Computational notebook: a 63-residue minibinder against a bacterial cell-wall ligase

The target was UDP-N-acetylmuramoylalanyl-D-glutamate--2,6-diaminopimelate ligase from bacteria, an enzyme that helps build the peptidoglycan cell wall. The chain modelled may be only one domain of it.

Target sequence: MPGLCAPTGRLEPVQGPADDIAVLIDFAHTDDALANCLRAARLATPPGARLWVVFGCGGNKDRAKRPRMGAAAVELADHAIVTSDNPRIEDPEAIIDEVFAGIPAEKCGYIRREADRRAAIRVAVLEAAPGDVLVIAGKGHEREQELPDGSGGTRTIPFDDHQVAREALAERRSTQDTRPATQAAEGVQQ

The binder was a small protein of five strands and a short helix.

Starting design: QRIRSERAERIGDFLVVVLQIDETTRIAFIFHDGELSFLILQIRQEDGTLRLFVFPREDIESQ

Here is the predicted structure of the unmutated complex.
Amino acid sequence: MPGLCAPTGRLEPVQGPADDIAVLIDFAHTDDALANCLRAARLATPPGARLWVVFGCGGNKDRAKRPRMGAAAVELADHAIVTSDNPRIEDPEAIIDEVFAGIPAEKCGYIRREADRRAAIRVAVLEAAPGDVLVIAGKGHEREQELPDGSGGTRTIPFDDHQVAREALAERRSTQDTRPATQAAEGVQQ
Amino acid sequence: QRIRSERAERIGDFLVVVLQIDETTRIAFIFHDGELSFLILQIRQEDGTLRLFVFPREDIESQ
Repeated sequence: MPGLCAPTGRLEPVQGPADDIAVLIDFAHTDDALANCLRAARLATPPGARLWVVFGCGGNKDRAKRPRMGAAAVELADHAIVTSDNPRIEDPEAIIDEVFAGIPAEKCGYIRREADRRAAIRVAVLEAAPGDVLVIAGKGHEREQELPDGSGGTRTIPFDDHQVAREALAERRSTQDTRPATQAAEGVQQ
Repeated sequence: QRIRSERAERIGDFLVVVLQIDETTRIAFIFHDGELSFLILQIRQEDGTLRLFVFPREDIESQ
């Protein structure tokens, strides 16, 4: 397709030049794909910095991958937050329970749960230290989230990982900017 | 005297190339399906803090 370039959806950076962490959006939604993107992101993560992952599993299909994705996340990332992808007709908390079933008991302190995907992304972005790398996996360029409607069907809300990540990054910058300006006119670093 | 090294790893459809330019400066290139996706420039400052600069493919290839 000459003159046309579609976004890859594979470790696509979201942060701007003022941000002090890297945030990468990835379409990975299988355990093998998640492992590959985390191994690639780990190599890109500076020594001494941490790798974060925010991910969830979709409802309605392939439940067997859920425990394997949990195991991959806790093995390959320093911090993981299990959230919702598209639960569809399934209970979001039940999907997360199945992801946690793959995590060895001794590693459960390395992974958190937050079914609200917006909140999960926000927590990761706000808690990351300068130099950290965050992967947000599973939805890629999707612009919607499919949720249960309470009656056996689904409802759809607008949801864009890129937008949510950018909002969280803006909040991060805002909270870091509350320090006094005593270092002043030169506030050129950081 | 600067220390230089290069590491390249193929991971599925990714290729990651890491260049340690000197004691403070590291560049990681991330390729997907043979095309550059982005690079990360990492600079360790004198106080030990890291600064990251991420350049997406669009900024690298387009003017």

All the structures here, and every effect on binding, came from computation; nothing was measured at the bench.

In the starting model, the binder's strands lay against a target helix and the loops beside it. Binder Ile11, Phe14 and Val16 covered the helix around target Asn36, Ala40 and Leu43, with Phe14 also reaching target Arg10 and Leu11. Binder Phe38 sat against target Leu11, Pro13 and Leu24. At the far end of the helix, the side chains of binder Arg26 and Gln42 hydrogen-bonded to target backbone at Leu43 and Ala44, and also lay against Pro47 and Pro46 respectively. Binder Leu50, Leu52 and Val54, on the last strand, met target loops. This design was the first template, and a variant replaced it only when it ranked higher.

The first variant carried Phe14→Lys, Ile30→Val and Arg44→Lys. Phe14 touched target Arg10, Leu11, Asn36, Cys37 and Ala40; Ile30 lay on Ala44, and Arg44 made only slight contact with Pro47. The variant was inferior by the score, so the template stayed. Lys14 kept Leu11, Cys37 and Ala40 and hydrogen-bonded to the backbone of Gly9, but lost Arg10 and Asn36. Val30 made only light contact, Lys44 made none that held, and the whole pose shifted. A likely factor is that a charged lysine suits this largely greasy patch less well than an aromatic ring, though three swaps came together.

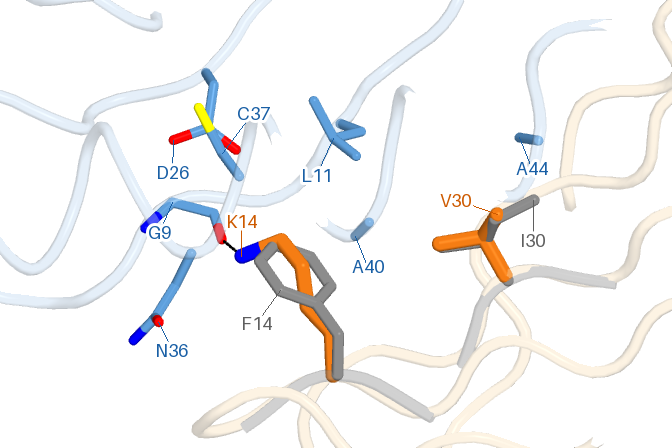
Close-up of Phe14→Lys and Ile30→Val, with the old side chains in gray, the new ones in orange and target residues, including Leu11, Asn36, Cys37, Ala40 and Ala44, in blue. Only one of the repeated predictions is pictured each time, with dashes for its possible hydrogen bonds; the text goes by what most predictions agree on, which may be fewer bonds.

Next came Ala28→Pro, His32→Tyr and Arg51→Lys. Ala28 rested on target Ala44, His32 touched and hydrogen-bonded to target Arg10, and Arg51 had no steady target contact. This variant was predicted to bind more strongly and became the template. Pro28 still met Ala44 and Lys51 still touched nothing, while Tyr32 kept both interactions with Arg10 and added contact with Thr8. Tyrosine's larger ring may have helped by covering more of the target, but the swaps were not separated.

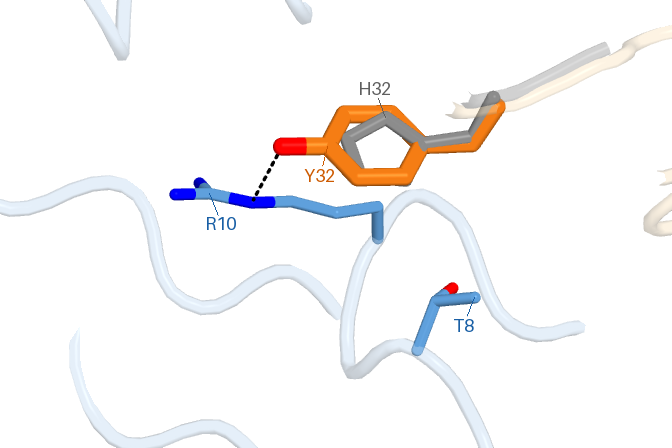
Close-up of His32→Tyr beside target residues Thr8 and Arg10.

The following variant combined Gly12→His and Phe38→Thr. Gly12, in a binder loop, only grazed target Asn36; Phe38 sat against Leu11, Pro13 and Leu24. Predicted binding was far weaker, and the template was kept. The model gave no reliable placement for the variant, so its new contacts can't be read. Threonine is smaller and more polar than phenylalanine and would probably fill the greasy site poorly, but the histidine could also share the blame.

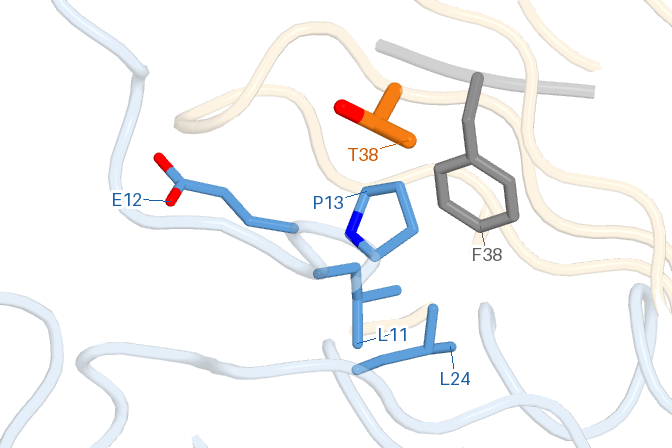
Close-up of Phe38→Thr, with the variant laid onto the earlier design's pose, near target Leu11, Glu12, Pro13 and Leu24.

Then Leu50→Trp and Val54→Thr were made together on the last strand. Leu50 touched target Pro46 and Gly131, and Val54 touched Pro13 and Gln15. The pair was expected to enhance affinity, and it became the template. Trp50 lay against Pro46 and Pro47, and its side chain hydrogen-bonded to the backbone of Pro47. Thr54 hydrogen-bonded to Gln15 and also met Gly16. A broad aromatic ring plausibly suits two neighboring prolines, while threonine adds polarity beside a polar glutamine; the gain can't be divided between them.

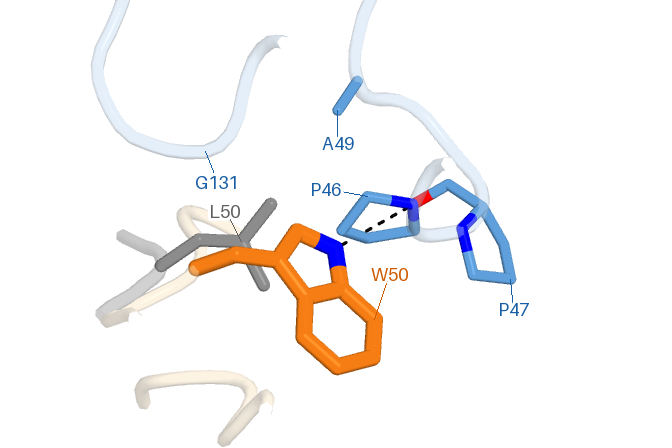
Close-up of Leu50→Trp near target Pro46, Pro47, Ala49 and Gly131.

Tyr32→Phe and Lys51→Trp followed. Tyr32 lay against target Arg10, and Lys51 touched no target residue steadily. The variant ranked level with the template, which was retained. Phe32 still covered Arg10, and Trp51 remained without a steady contact. The ring at 32 therefore seems to matter more than its hydroxyl, while position 51 looks indifferent even to a large side chain.

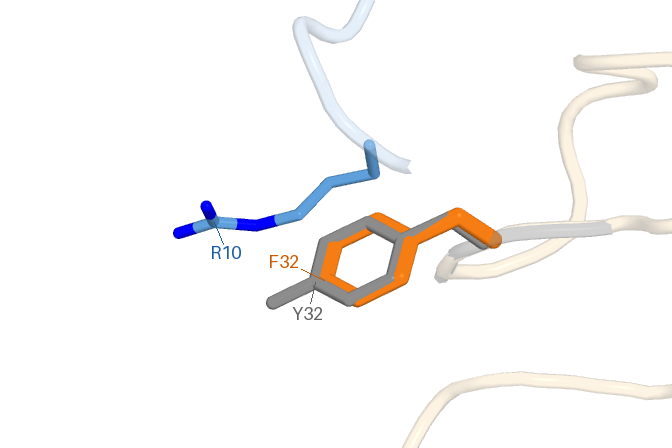
Close-up of Tyr32→Phe beside target Arg10.

Another variant brought Tyr32→Met, Gln42→Ile and Ile60→Tyr. Tyr32 covered target Arg10; Gln42 lay on Pro46 and its side chain hydrogen-bonded to the backbone of Ala44; Ile60, in the binder's helix, touched nothing steadily. Computed binding was much weaker, so the template stayed. Met32 reached Pro7 and Arg10, Ile42 kept only Pro46, and Tyr60 gained Pro13. Binder Arg26 also lost its hydrogen bonds to the backbone of Leu43 and Thr45. Contacts were both won and lost, and they don't show which swap did the damage.

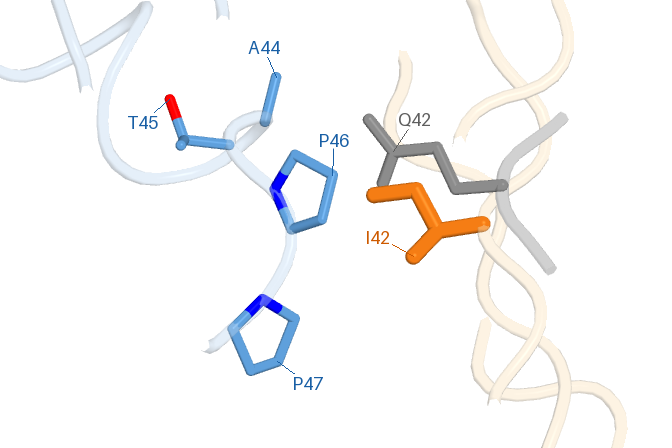
Close-up of Gln42→Ile near target Ala44, Thr45, Pro46 and Pro47.

Glu9→Asp, Phe53→Ile and Asp59→Lys were tried next. Glu9 sat against target Leu43, while Phe53 and Asp59 had no steady target contact. The result was a tie by the score, and the template was unchanged. Asp9 still met Leu43, and the other two positions stayed clear of the target. The shorter acid apparently served as well here.

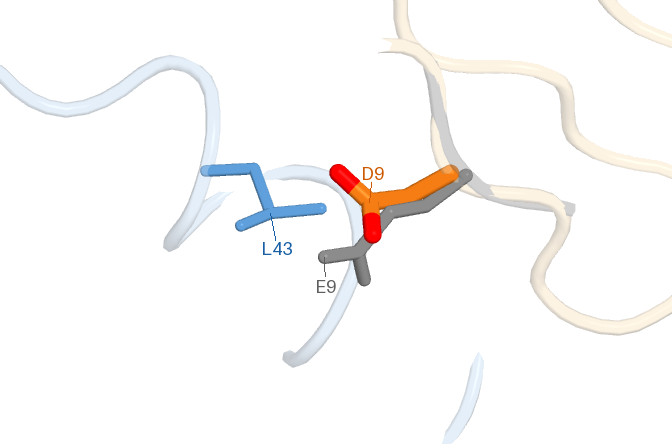
Close-up of Glu9→Asp beside target Leu43.

The next variant held Arg26→Val and Gln42→Trp. Arg26 hydrogen-bonded through its side chain to the backbone of target Leu43 and Thr45 and lay on Pro47; Gln42 bonded to the backbone of Ala44 and touched Pro46. The variant ranked lower, and the template stood. Trp42 kept its hydrogen bond and spread onto Gly131 and Val133, but Val26 lost all steady contact and binder Leu52 lost Gly131. Valine is too short to replace arginine's reach, which may explain the result, though the tryptophan can't be cleared.

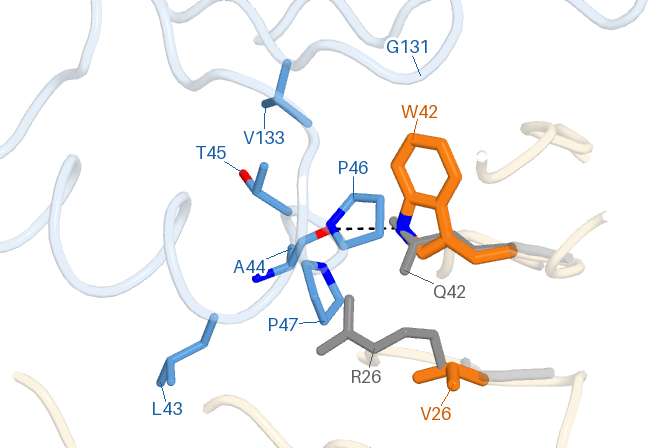
Close-up of Gln42→Trp and Arg26→Val near target Leu43, Ala44, Thr45, Pro46, Pro47, Gly131 and Val133.

Leu52→Pro, Phe53→Tyr and Ile60→Val came after. Leu52 touched target Asp20, Ile21, Ala22 and Gly131; Phe53 and Ile60 touched nothing steadily. Predicted binding was weaker, and the template was kept. Pro52 held only Asp20 and Ile21, and two contacts elsewhere disappeared: binder Ile30 with Ala44, and Trp50's hydrogen bond to Pro47. Proline's smaller side chain probably covers less of this site than leucine's.

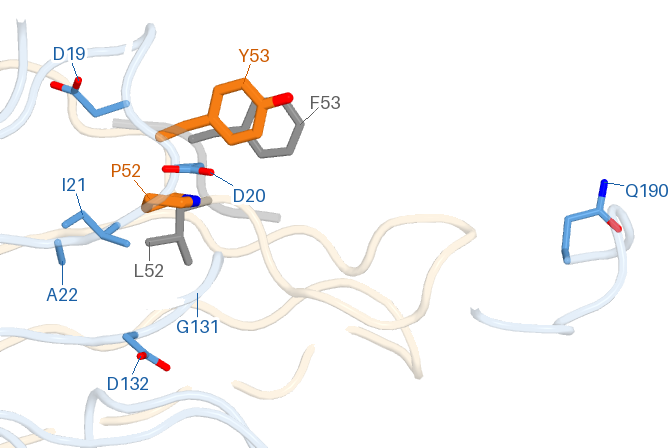
Close-up of Leu52→Pro and Phe53→Tyr, with target residues including Asp20, Ile21, Ala22 and Gly131.

Leu36→Ala and Leu39→Glu then changed two positions on the fourth strand, neither with steady target contact. The variant was predicted to weaken binding, leaving the template in place. Neither new residue gained a contact, and Ile11 even picked up Leu43, so the interface does not explain the loss. One possibility is that these leucines support the binder's own fold, which a small alanine or a charged glutamate would do less well.

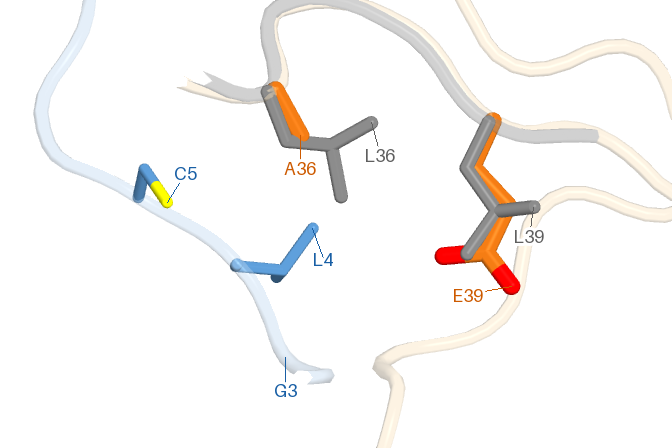
Close-up of Leu36→Ala and Leu39→Glu, with target Gly3, Leu4 and Cys5 drawn.

Phe14→Tyr, Lys51→Arg and Ser62→Ala were combined next. Phe14 covered target Arg10, Leu11, Asn36, Cys37 and Ala40; Lys51 and Ser62 had no steady contact. The score barely distinguished this variant from the template, which remained. Tyr14 kept every contact and added a hydrogen bond to Asp26, Arg51 stayed free, and Ala62 lightly brushed Met1. The aromatic ring seems to be what counts at 14, with no visible profit from the extra bond.

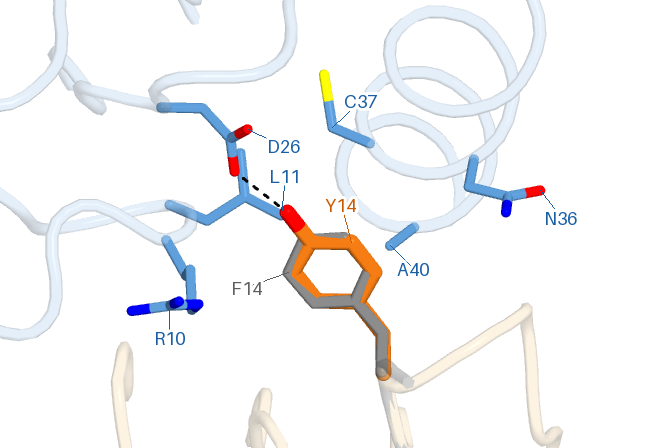
Close-up of Phe14→Tyr among target Arg10, Leu11, Asp26, Asn36, Cys37 and Ala40.

Arg26→Leu, Ser37→Thr and Phe38→Thr followed. Arg26 made its backbone hydrogen bonds at target Leu43 and Thr45 and touched Pro47; Ser37's side chain bonded to the backbone of Arg10; Phe38 met Pro13, Ala22, Leu24 and Ala44. The variant was inferior by the score, and the template held. Leu26 kept only Pro47 and Thr38 only Pro13, while Thr37 bonded to the backbone of both Arg10 and Leu11. The small threonine at 38 probably left greasy surface uncovered, but the loss at 26 may also have contributed.

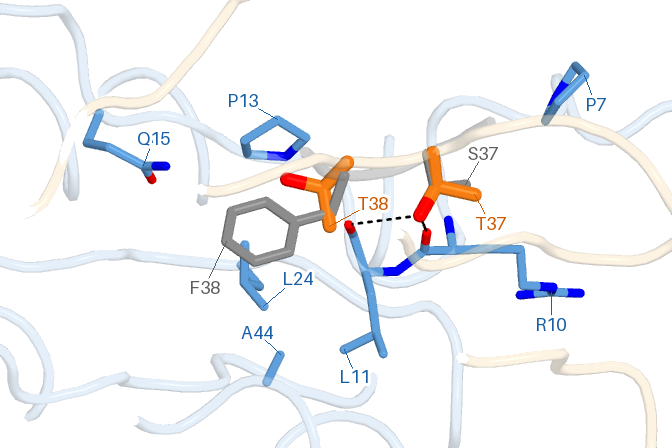
Close-up of Ser37→Thr and Phe38→Thr, with target residues including Arg10, Leu11, Pro13, Leu24 and Ala44.

The next pair was Leu36→Phe and Pro56→Thr. Leu36 had no steady target contact, and Pro56 sat against target Pro17. This variant ranked higher and became the template. Phe36 still touched no target residue, and Thr56 only skimmed Pro13. Elsewhere, binder Val18 gained Leu43, Phe38 regained Leu11 and Thr49 gained Pro130, while Ile30 lost Leu11 and Ala44. The direct contacts of the two swaps don't explain the gain; a larger ring at 36 may help the binder's own packing.

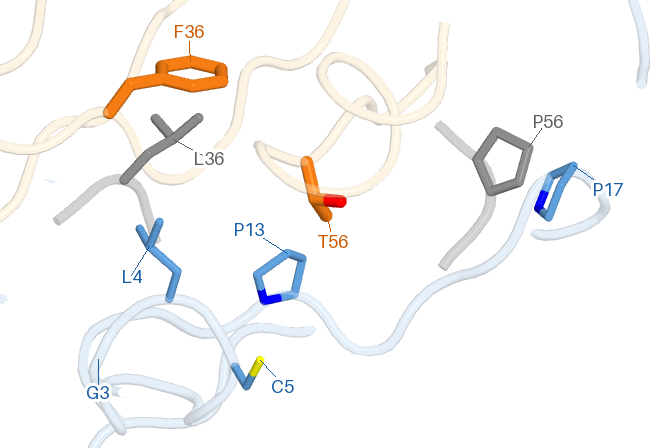
Close-up of Leu36→Phe and Pro56→Thr, with target Gly3, Leu4, Cys5, Pro13 and Pro17.

Arg26→Ile, Gln42→Glu and Lys51→Asn were then made together. Arg26 hydrogen-bonded to the backbone of target Leu43 and Thr45 and lay on Pro46 and Pro47; Gln42 bonded to the backbone of Ala44 and touched Pro46; Lys51 was free. Predicted affinity was essentially unchanged, so the template stayed. Ile26 kept Pro47, Glu42 kept Pro46, Asn51 touched nothing, and Thr49 lost Pro130. Since all of those side-chain hydrogen bonds vanished without a clear penalty, the remaining proline contacts may suffice.

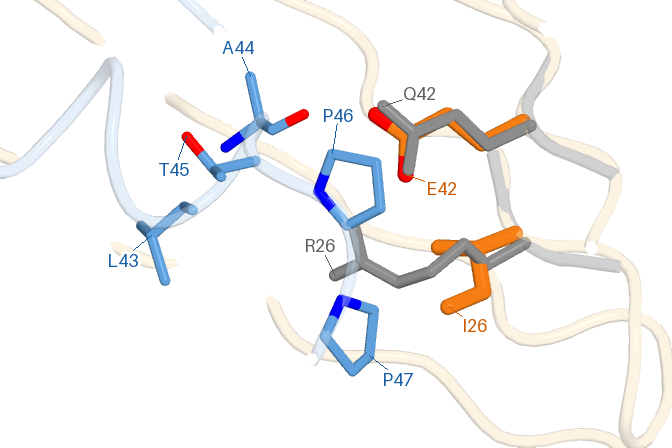
Close-up of Arg26→Ile and Gln42→Glu near target Leu43, Ala44, Thr45, Pro46 and Pro47.

Glu9→Arg and Lys51→His were also paired. Glu9 lay against target Leu43, and Lys51 had no steady contact. The variant matched the template by the score and did not replace it. Arg9 still covered Leu43, His51 stayed free, and Thr49 again lost Pro130. Reversing the charge at 9 made no evident difference, perhaps because the neighbor it touches is a greasy leucine.

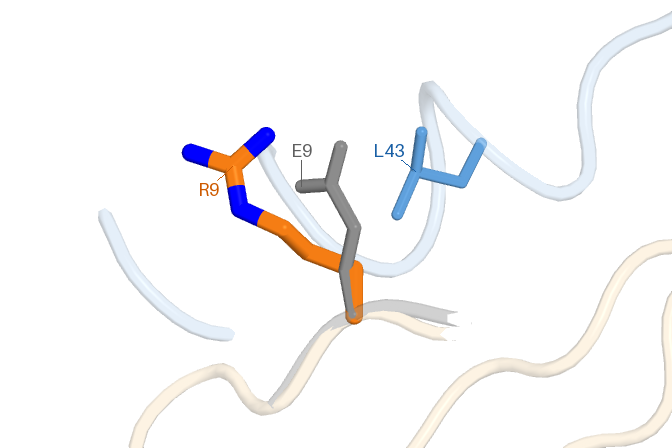
Close-up of Glu9→Arg beside target Leu43.

The best design overall was therefore the variant with Phe36 and Thr56, which also carried Pro28, Tyr32, Trp50, Lys51 and Thr54 from earlier rounds. It was predicted to bind far more strongly than the starting design.

Final design: QRIRSERAERIGDFLVVVLQIDETTRIPFIFYDGEFSFLILQIRQEDGTWKLFTFTREDIESQ

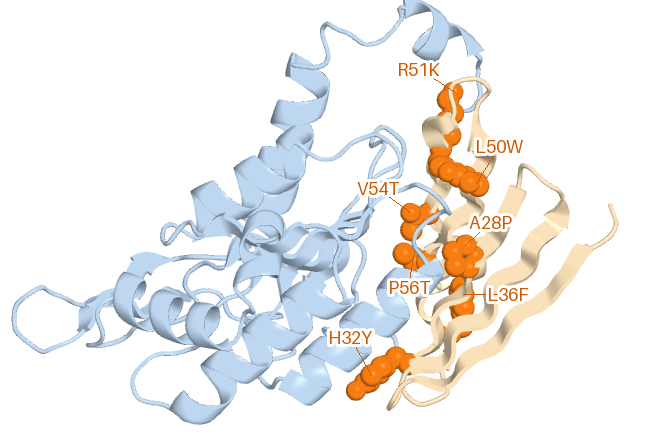
The whole final complex, with the target in pale blue, the binder in pale orange and the side chains that differ from the start as orange spheres.

Taken together, the predictions favor a binder that lays greasy and aromatic side chains along the target's helix and neighboring loops. Position 14 wants an aromatic ring against Arg10, Leu11 and the helix; phenylalanine and tyrosine scored alike, and lysine appeared only in a weaker variant. Position 38 favors phenylalanine near Pro13 and Leu24, since both variants with threonine there ranked lower, though never with that swap alone. An aromatic ring at 32 suits Arg10, with or without a hydroxyl. Tryptophan at 50, against Pro46 and Pro47, and threonine at 54, beside Gln15, arrived together in a stronger variant. Leucine at 52 looks preferable to proline. Ile11 and Val16 also line the helix but were never varied.

Other positions are less settled. Arginine at 26 gave way to isoleucine without clear cost, while valine and leucine there came in weaker variants with other swaps. At 42, glutamine and glutamate scored alike, and isoleucine and tryptophan appeared only in weaker combinations. Position 9 tolerated either charge, and 51 tolerated everything tried. Away from the target, a large greasy residue at 36 looks safer than alanine. What the predictions advise against is putting charge at 14, shrinking 38, or judging a swap by its count of hydrogen bonds alone.